Side-chain swaps in a nanobody against an rRNA methyltransferase

The target is the 23S rRNA (pseudouridine1915-N3)-methyltransferase of Candidatus Poseidoniales.

Target sequence: MCFLLASKRPPTHGLPSHRFPMIFCFVLGLHQGERFRQSMARVTVHFHGIPKEKAYRELIDMYAKRLKNRGVKIEFHSDKLSINAYVDRLDKLKGTLIFLDEGGELMDSIEFSNRVGRWKMETDETHLAIGPADGWPKAGDTFRRNRLSLSPLTFPHEMASSMLVEQLYRATEILRGSEYHKA

Starting nanobody, numbered sequentially along the chain: QVQLVESGGGLVQAGGSLKVSCAASGRTSSIYAMAWFRQAPGKEREFVSGILKEYITQYADSVKGRFTISRDNTKNTVSLQMDSLKPEDTAVYYCAASLDRDADPFKLEEYDYWGQGTQVTVSS

Backbone model:
Amino acid sequence: MCFLLASKRPPTHGLPSHRFPMIFCFVLGLHQGERFRQSMARVTVHFHGIPKEKAYRELIDMYAKRLKNRGVKIEFHSDKLSINAYVDRLDKLKGTLIFLDEGGELMDSIEFSNRVGRWKMETDETHLAIGPADGWPKAGDTFRRNRLSLSPLTFPHEMASSMLVEQLYRATEILRGSEYHKA
Amino acid sequence: QVQLVESGGGLVQAGGSLKVSCAASGRTSSIYAMAWFRQAPGKEREFVSGILKEYITQYADSVKGRFTISRDNTKNTVSLQMDSLKPEDTAVYYCAASLDRDADPFKLEEYDYWGQGTQVTVSS
Repeated sequence: MCFLLASKRPPTHGLPSHRFPMIFCFVLGLHQGERFRQSMARVTVHFHGIPKEKAYRELIDMYAKRLKNRGVKIEFHSDKLSINAYVDRLDKLKGTLIFLDEGGELMDSIEFSNRVGRWKMETDETHLAIGPADGWPKAGDTFRRNRLSLSPLTFPHEMASSMLVEQLYRATEILRGSEYHKA
Repeated sequence: QVQLVESGGGLVQAGGSLKVSCAASGRTSSIYAMAWFRQAPGKEREFVSGILKEYITQYADSVKGRFTISRDNTKNTVSLQMDSLKPEDTAVYYCAASLDRDADPFKLEEYDYWGQGTQVTVSS
């Protein structure tokens, strides 16, 4: 099956043609398609506020760098947003929204890697949201939302934020078959 | 010692799209935060969108879902793709940079390097 190219020559700066011939195009289209999918963010992590402690900010930055081109993006939202405004903003996102919450679904690292793999293959984007420092609004249907839990233990907000990004990195390493995860 | 030059501004109809770009030169490897701010006539300069290194983004509430920031380290550029433009998006758009890894990316006073601005005008 021949993939179609706009031109048989490598484009220098534009799209010179929209005609598509030949078997040669199939190989190029496949490679470009894989690169395009790898560069698309399929999972976005949302934080309310920025980390105040330098150590946690550095950890998040380190794992965010390692997650580059692995389909994971990170967004900080201003802590001037009220809790309700933050939730309202999240509810307007297209795709699947999942709250990080102590009462959410628990899973081990392998199960989480499989979940991440499925999210990256889905048509819709997946949004993982860490709650504000004071927690999710108590008046609301938090129990009816899609929820994940990092642990039955309680952690400081900024530590939980750093842990989520590390666990996403670990999941991508498990999916790659690397030695990062040694269990 | 960072220099920033914006480009890509112009006139566009409401509902249209425009992309502005900012080319950085000088100590570009030291840049931690880059951001777009905008200033409409008679108003204060306000945060629009930011990016830490290439990895972590921020958006003002008024532009979330319509604007997309990206950074290309190979060309030392930051770009803002602006979709679904509204007349209230009319402003001079300024590129800004900070070398400070402790900077709050939302705060104007955290940015030490500024471009000259590019005009974006959205007609009704």

Every structure and binding outcome here is predicted by computation, and none is measured.

1. Problem: True or false: with the starting nanobody as the reference, L52T changes predicted binding very little. Solution: False; predicted binding improves greatly. In CDR2, L52 lies against target F76, whereas T52 has no lasting partner. Binder Y32 gains hydrogen bonds to target R57 and D61, while binder E54 loses its salt bridge to target K68. The benefit may be indirect, with the smaller residue letting the loops settle differently. This variant becomes the reference.

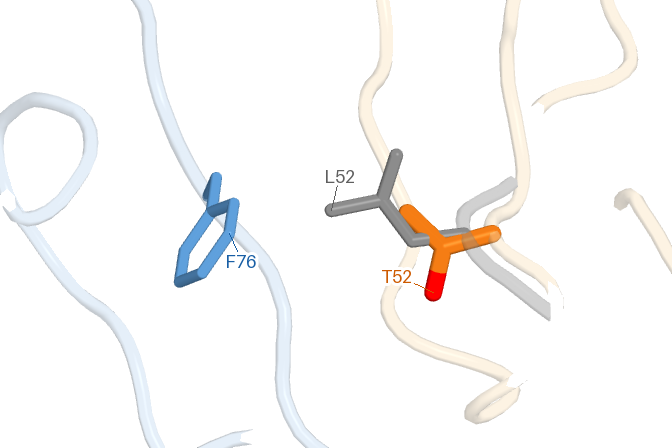
L52T beside target F76, with the old side chain gray, the new one orange and the target blue. In every panel, a dashed line is a polar contact in that particular model; only those that persist from model to model count as bonds in the text.

2. Problem: What is the expected outcome of E54G? Solution: Binding is likely impaired, so the reference stays. E54 in CDR2 rests against target D61 and K65 on a helix, which glycine only grazes. Losing that contact, or loosening the loop, seems to outweigh any relief from repulsion by target D61.

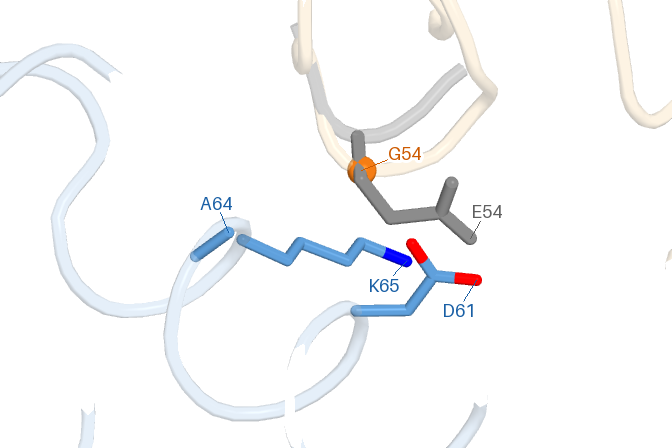
E54G with target D61, A64 and K65.

3. Problem: Does predicted binding go down after Y32W? Solution: No, it stays about level, and the swap is not kept. In CDR1, tryptophan trades the tyrosine's hydrogen bonds to target R57 and D61 for simple contact with the latter, suggesting that those bonds are replaceable.

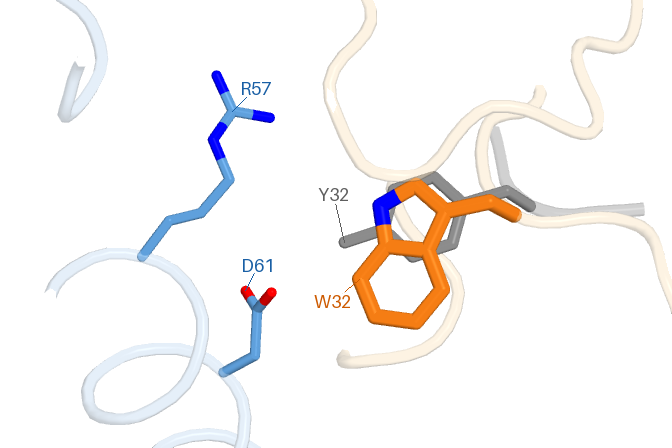
Y32W with target R57 and D61.

4. Problem: Suppose Y32E/F106W is swapped in. Is that an upgrade? Solution: Yes, a predicted upgrade, and both swaps carry forward. E32 gives up the hydrogen bonds to target R57 and D61 and finds no stable replacement. In CDR3, W106 keeps the phenylalanine's contacts with target I50, H77 and S78 and also reaches F76. The larger ring plausibly covers this patch better, but neither swap is tested alone.

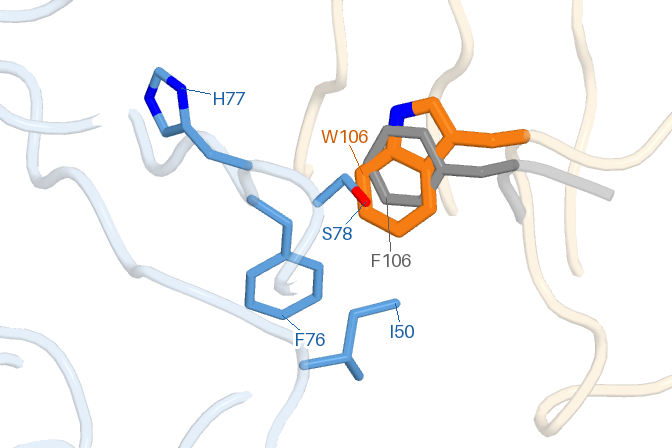
F106W with target I50, F76, H77 and S78.

5. Problem: Which is predicted to bind more tightly, the updated reference or its E54G variant? Solution: The reference, by a wide margin, so it stands. Firm contact with target D61 and K65 again fades to a light touch, and this time binder R101 also loses its salt bridge to target D61. That extra loss may explain the larger penalty.

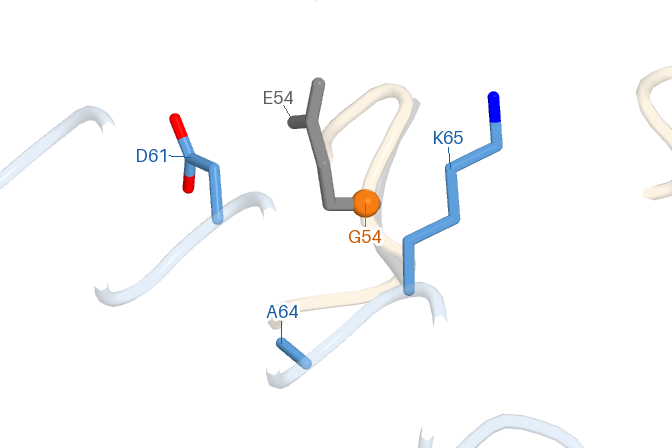
E54G near target D61, A64 and K65.

6. Problem: In which direction does Q58M shift predicted affinity? Solution: Upward, and the variant becomes the reference. Both side chains at this CDR2 position lean on target F76, and the other contacts are unchanged. Nonpolar methionine probably suits the aromatic ring better than glutamine's polar amide does.

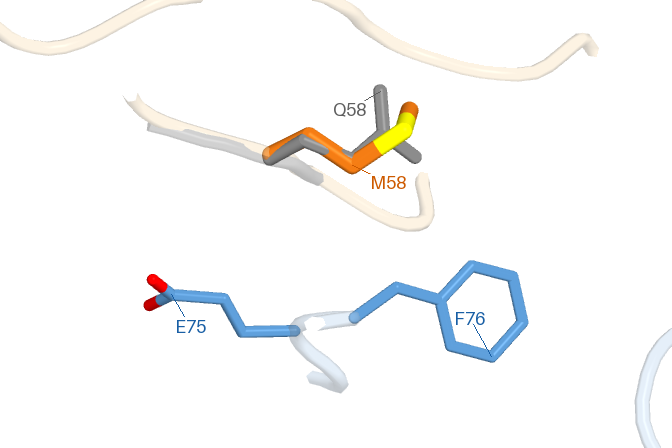
Q58M with target E75 and F76.

7. Problem: True or false: E54P makes little difference to predicted binding. Solution: False; predicted binding deteriorates sharply, and the swap is dropped. The glutamate sits against target D61 and K65, but the proline variant cannot be placed reliably, so its contacts are unknown. Proline restricts the backbone and may distort CDR2.

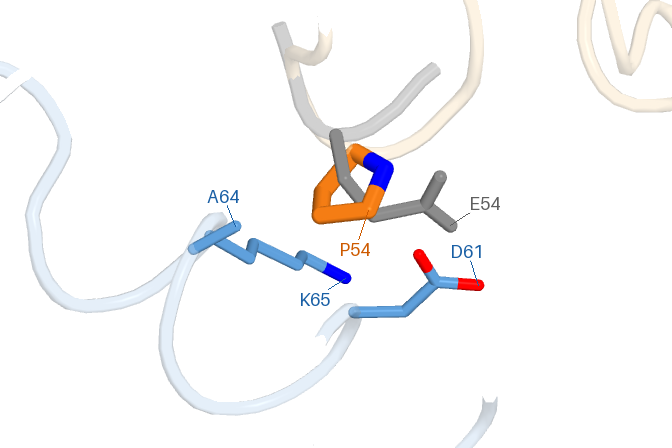
E54P overlaid on the reference, with target D61, A64 and K65.

8. Problem: What outcome is expected from T57L/R101N? Solution: Binding is likely much impaired, and the reference stays. Binder T57 in CDR2 makes backbone hydrogen bonds with target I74 and F76, and binder R101 in CDR3 forms a salt bridge with target D61. The variant has no dependable modelled position. Neutral asparagine cannot make that bridge, but either swap could be responsible.

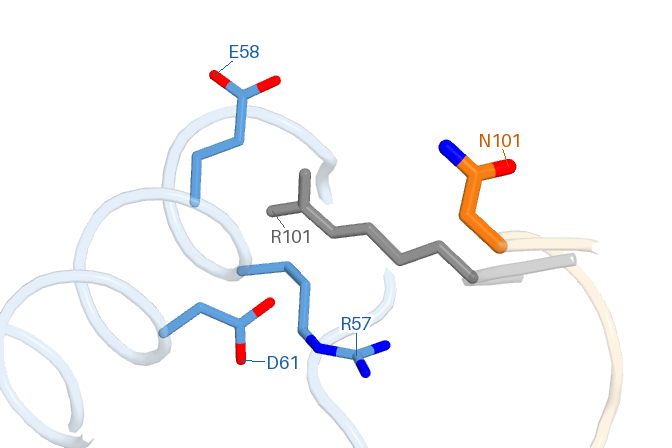
R101N overlaid on the reference, with target R57, E58 and D61.

9. Problem: After P105A, does predicted binding fall? Solution: Yes, steeply, so proline stays. P105 in CDR3 touches target I50, whereas alanine holds no steady contact. The nanobody shifts, and its W106 loses target I50 too. Proline may both supply a nonpolar surface and shape the loop that presents the tryptophan.

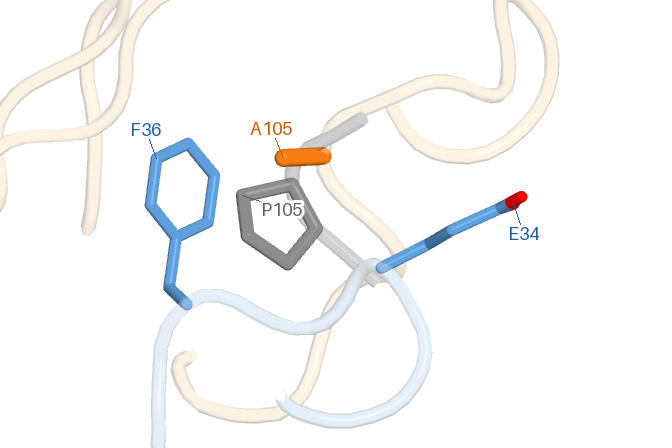
P105A in an overlay of the two designs, with target E34 and F36.

10. Problem: Would W106Y be an upgrade for binding? Solution: No, it is a large predicted downgrade and is set aside. Tyrosine still meets target H77 and S78 and adds hydrogen bonds to the backbone of target F76 and S78. However, it loses the tryptophan's packing against target I50 and F76. Broad nonpolar coverage appears to be worth more here than added polar bonds.

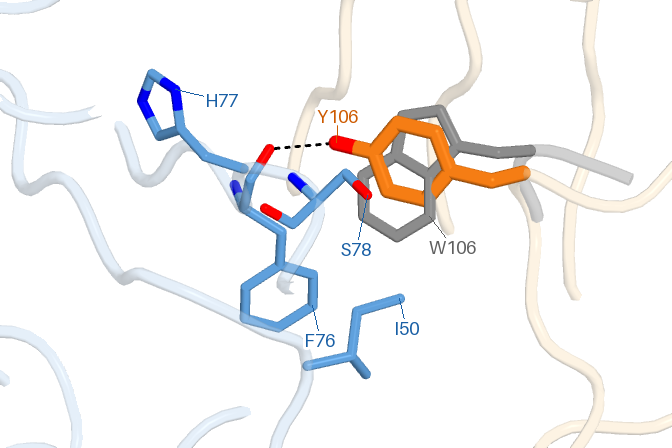
W106Y with target I50, F76, H77 and S78.

11. Problem: Compare Y59K/W106Q with the reference: which has the tighter predicted binding? Solution: The reference, by far, and it is retained. Binder Y59 in CDR2 lies along target E75 and has a backbone hydrogen bond with target R89, while binder W106 covers the patch around target I50 and F76. The variant's placement is too uncertain to give contacts. Removing both rings probably costs packing, though their shares cannot be separated.

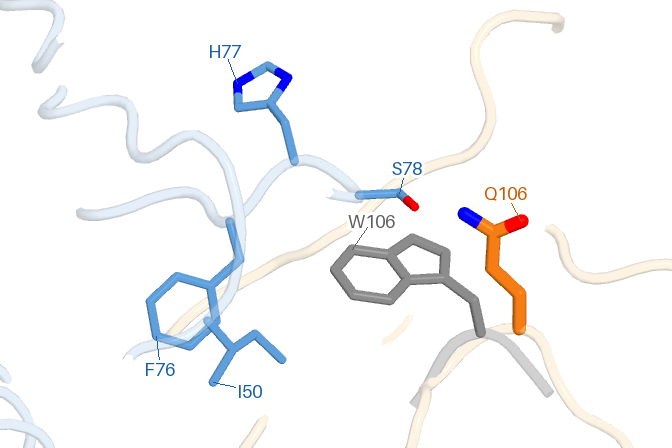
W106Q overlaid on the reference, with target I50, F76, H77 and S78.

12. Problem: Which way is R101A expected to move affinity? Solution: Far downward, so arginine stays. R101 pairs with target D61 despite lying near the positive target R57. Alanine has only a backbone hydrogen bond with that arginine, and the nanobody shifts, taking its E54 away from target D61 and K65. New salt bridges to target K54 do not compensate, suggesting that the original bridge helps set the orientation.

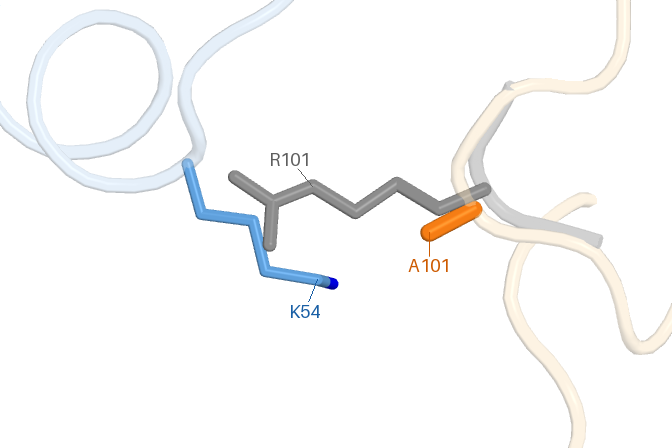
R101A in an overlay of the two designs, with target K54.

13. Problem: True or false: E54Y leaves predicted binding nearly unchanged. Solution: True, and the reference stays. Tyrosine keeps the contacts with target D61 and K65 without the charge repulsion, and binder Y55 now also reaches target K65. Taken with the glycine and proline variants, this suggests that position 54 needs a side chain that reaches the helix, with charge mattering little.

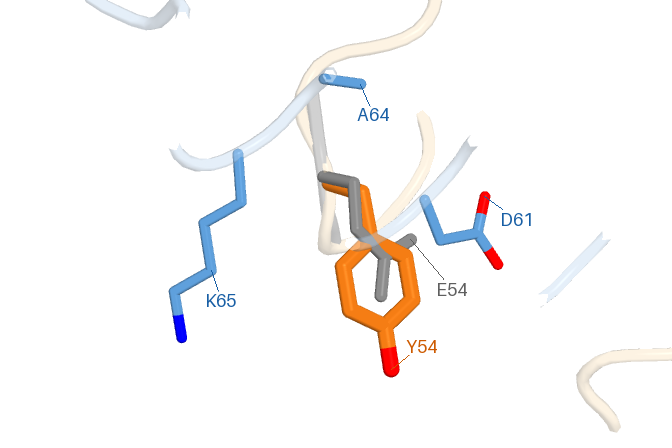
E54Y with target D61, A64 and K65.

14. Problem: How is M58V expected to fare against the reference? Solution: Binding is likely impaired, and methionine is kept. Valine still touches target F76, but binder I56 loses contact with target E75. Being nonpolar seems insufficient, and methionine's longer, flexible chain may fit better than a short, branched one.

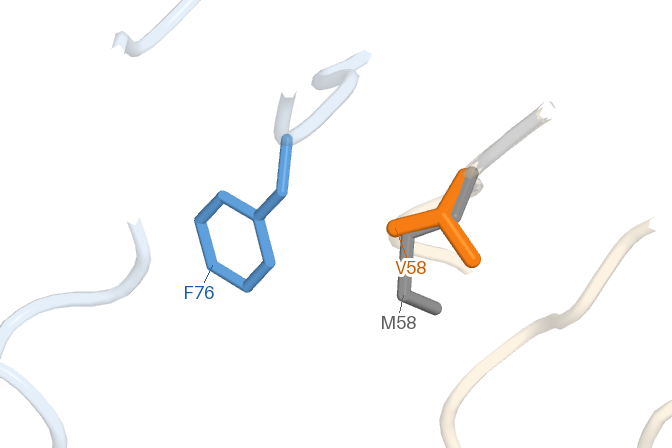
M58V with target F76.

15. Problem: Does T57Y lower predicted binding? Solution: No, it holds about level, and the swap is not adopted. The backbone hydrogen bonds to target I74 and F76 persist. Tyrosine adds contact with target K73 and E75, while binder I56 loses its own with E75. This position seems to contribute mainly through its backbone.

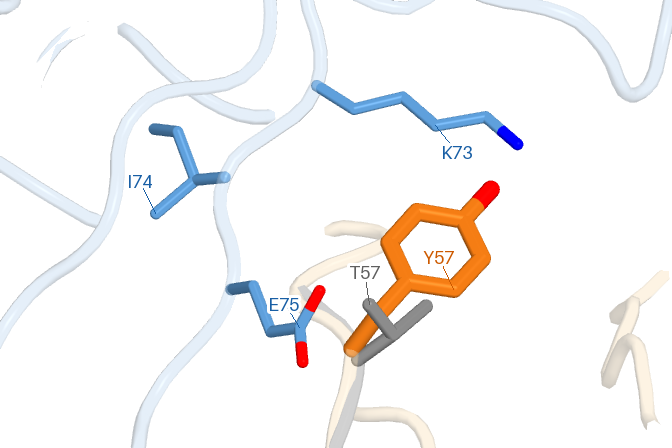
T57Y with target K73, I74 and E75.

16. Problem: Suppose the swap is I56G. Is that an upgrade? Solution: No, a severe downgrade is predicted, so isoleucine stays. I56 in CDR2 spans target A64 on the helix and I74, E75 and F76 on the strand. No trustworthy arrangement emerges for the variant. Glycine presumably leaves that space empty and makes the loop more flexible.

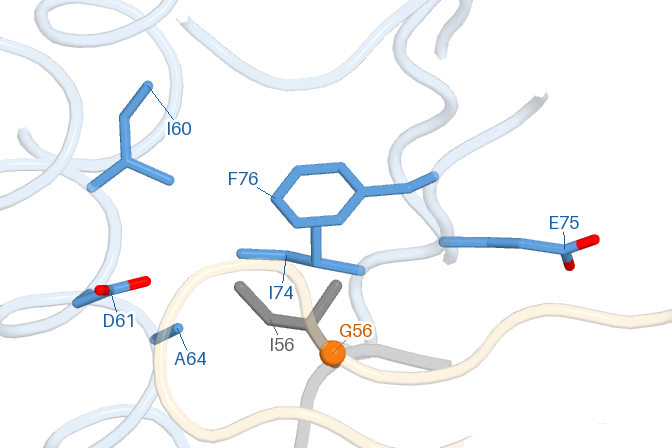
I56G overlaid on the reference, with target residues including A64, I74, E75 and F76.

17. Problem: Which is modelled as binding more tightly, T57P/P105F or the reference? Solution: The reference, by a long way, and it remains in place. F105 touches target I50 as proline does, but P57 loses the backbone bonds to target I74 and F76 and only skims the latter, and the nanobody shifts. Proline lacks the amide hydrogen used in strand pairing, a plausible cause, although P105F may contribute.

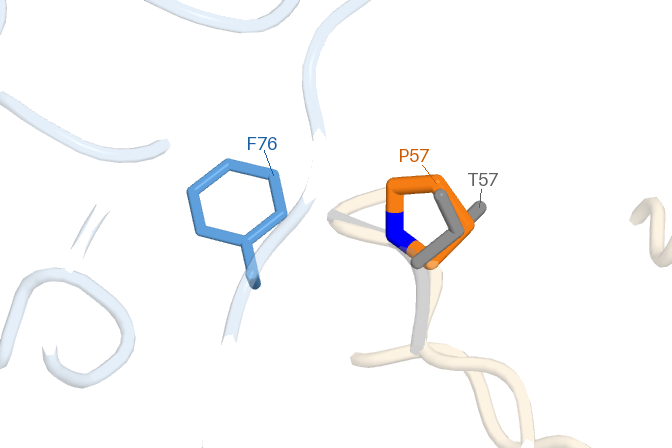
T57P in an overlay of the two designs, with target F76.

18. Problem: Predict the direction in which R101F/P105F shifts affinity. Solution: Predicted affinity drops sharply, and neither swap is kept. Both phenylalanines meet target I50, but the salt bridge to target D61 is gone and the nanobody sits differently. Added rings apparently cannot replace the arginine and proline together, though the cost of each swap is unresolved.

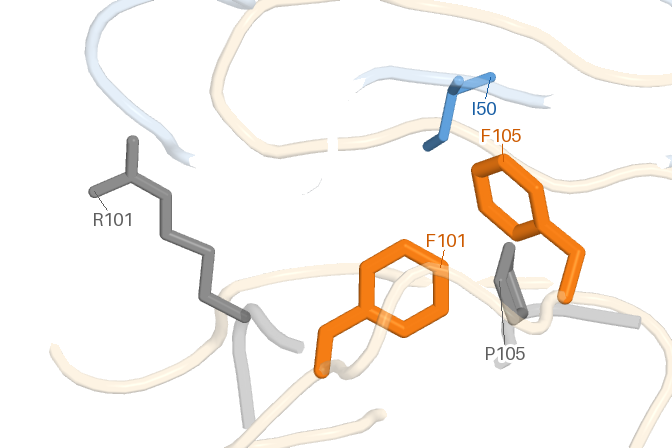
R101F/P105F in an overlay of the two designs, with target I50.

The best design overall is variant 6, which carries Y32E/L52T/Q58M/F106W. It has a confidently modelled interface and is predicted to bind far better than the starting nanobody.

Final sequence: QVQLVESGGGLVQAGGSLKVSCAASGRTSSIEAMAWFRQAPGKEREFVSGITKEYITMYADSVKGRFTISRDNTKNTVSLQMDSLKPEDTAVYYCAASLDRDADPWKLEEYDYWGQGTQVTVSS

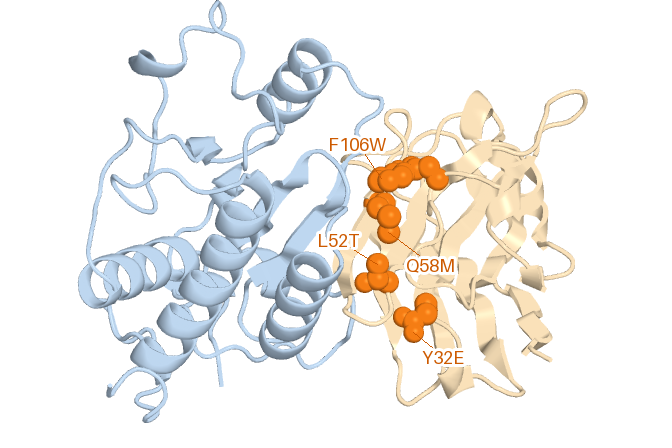
The whole final complex, with the target pale blue, the binder pale orange and the side chains that differ from the start as orange spheres.

The predictions favor a binder whose CDR2 pairs with the target strand from I74 to F76. That calls for a backbone free to hydrogen bond at binder position 57, as with threonine or tyrosine, flanked by nonpolar I56 and flexible M58. Threonine is preferred to leucine at 52, and either glutamate or tyrosine at 54 reaches the target helix. Binder Y59 and the framework salt bridges, binder D61 to target R89 and binder K64 to target E75, extend the interface, though none is tested alone.

In CDR3, the predictions favor positive R101 facing target D61, P105 against target I50, and the broad ring of W106 across target I50, F76, H77 and S78. They disfavor glycine at binder positions 54 and 56, proline at 54 and possibly 57, valine at 58, alanine at 101 or 105, and trading the tryptophan's packing at 106 for hydrogen bonds.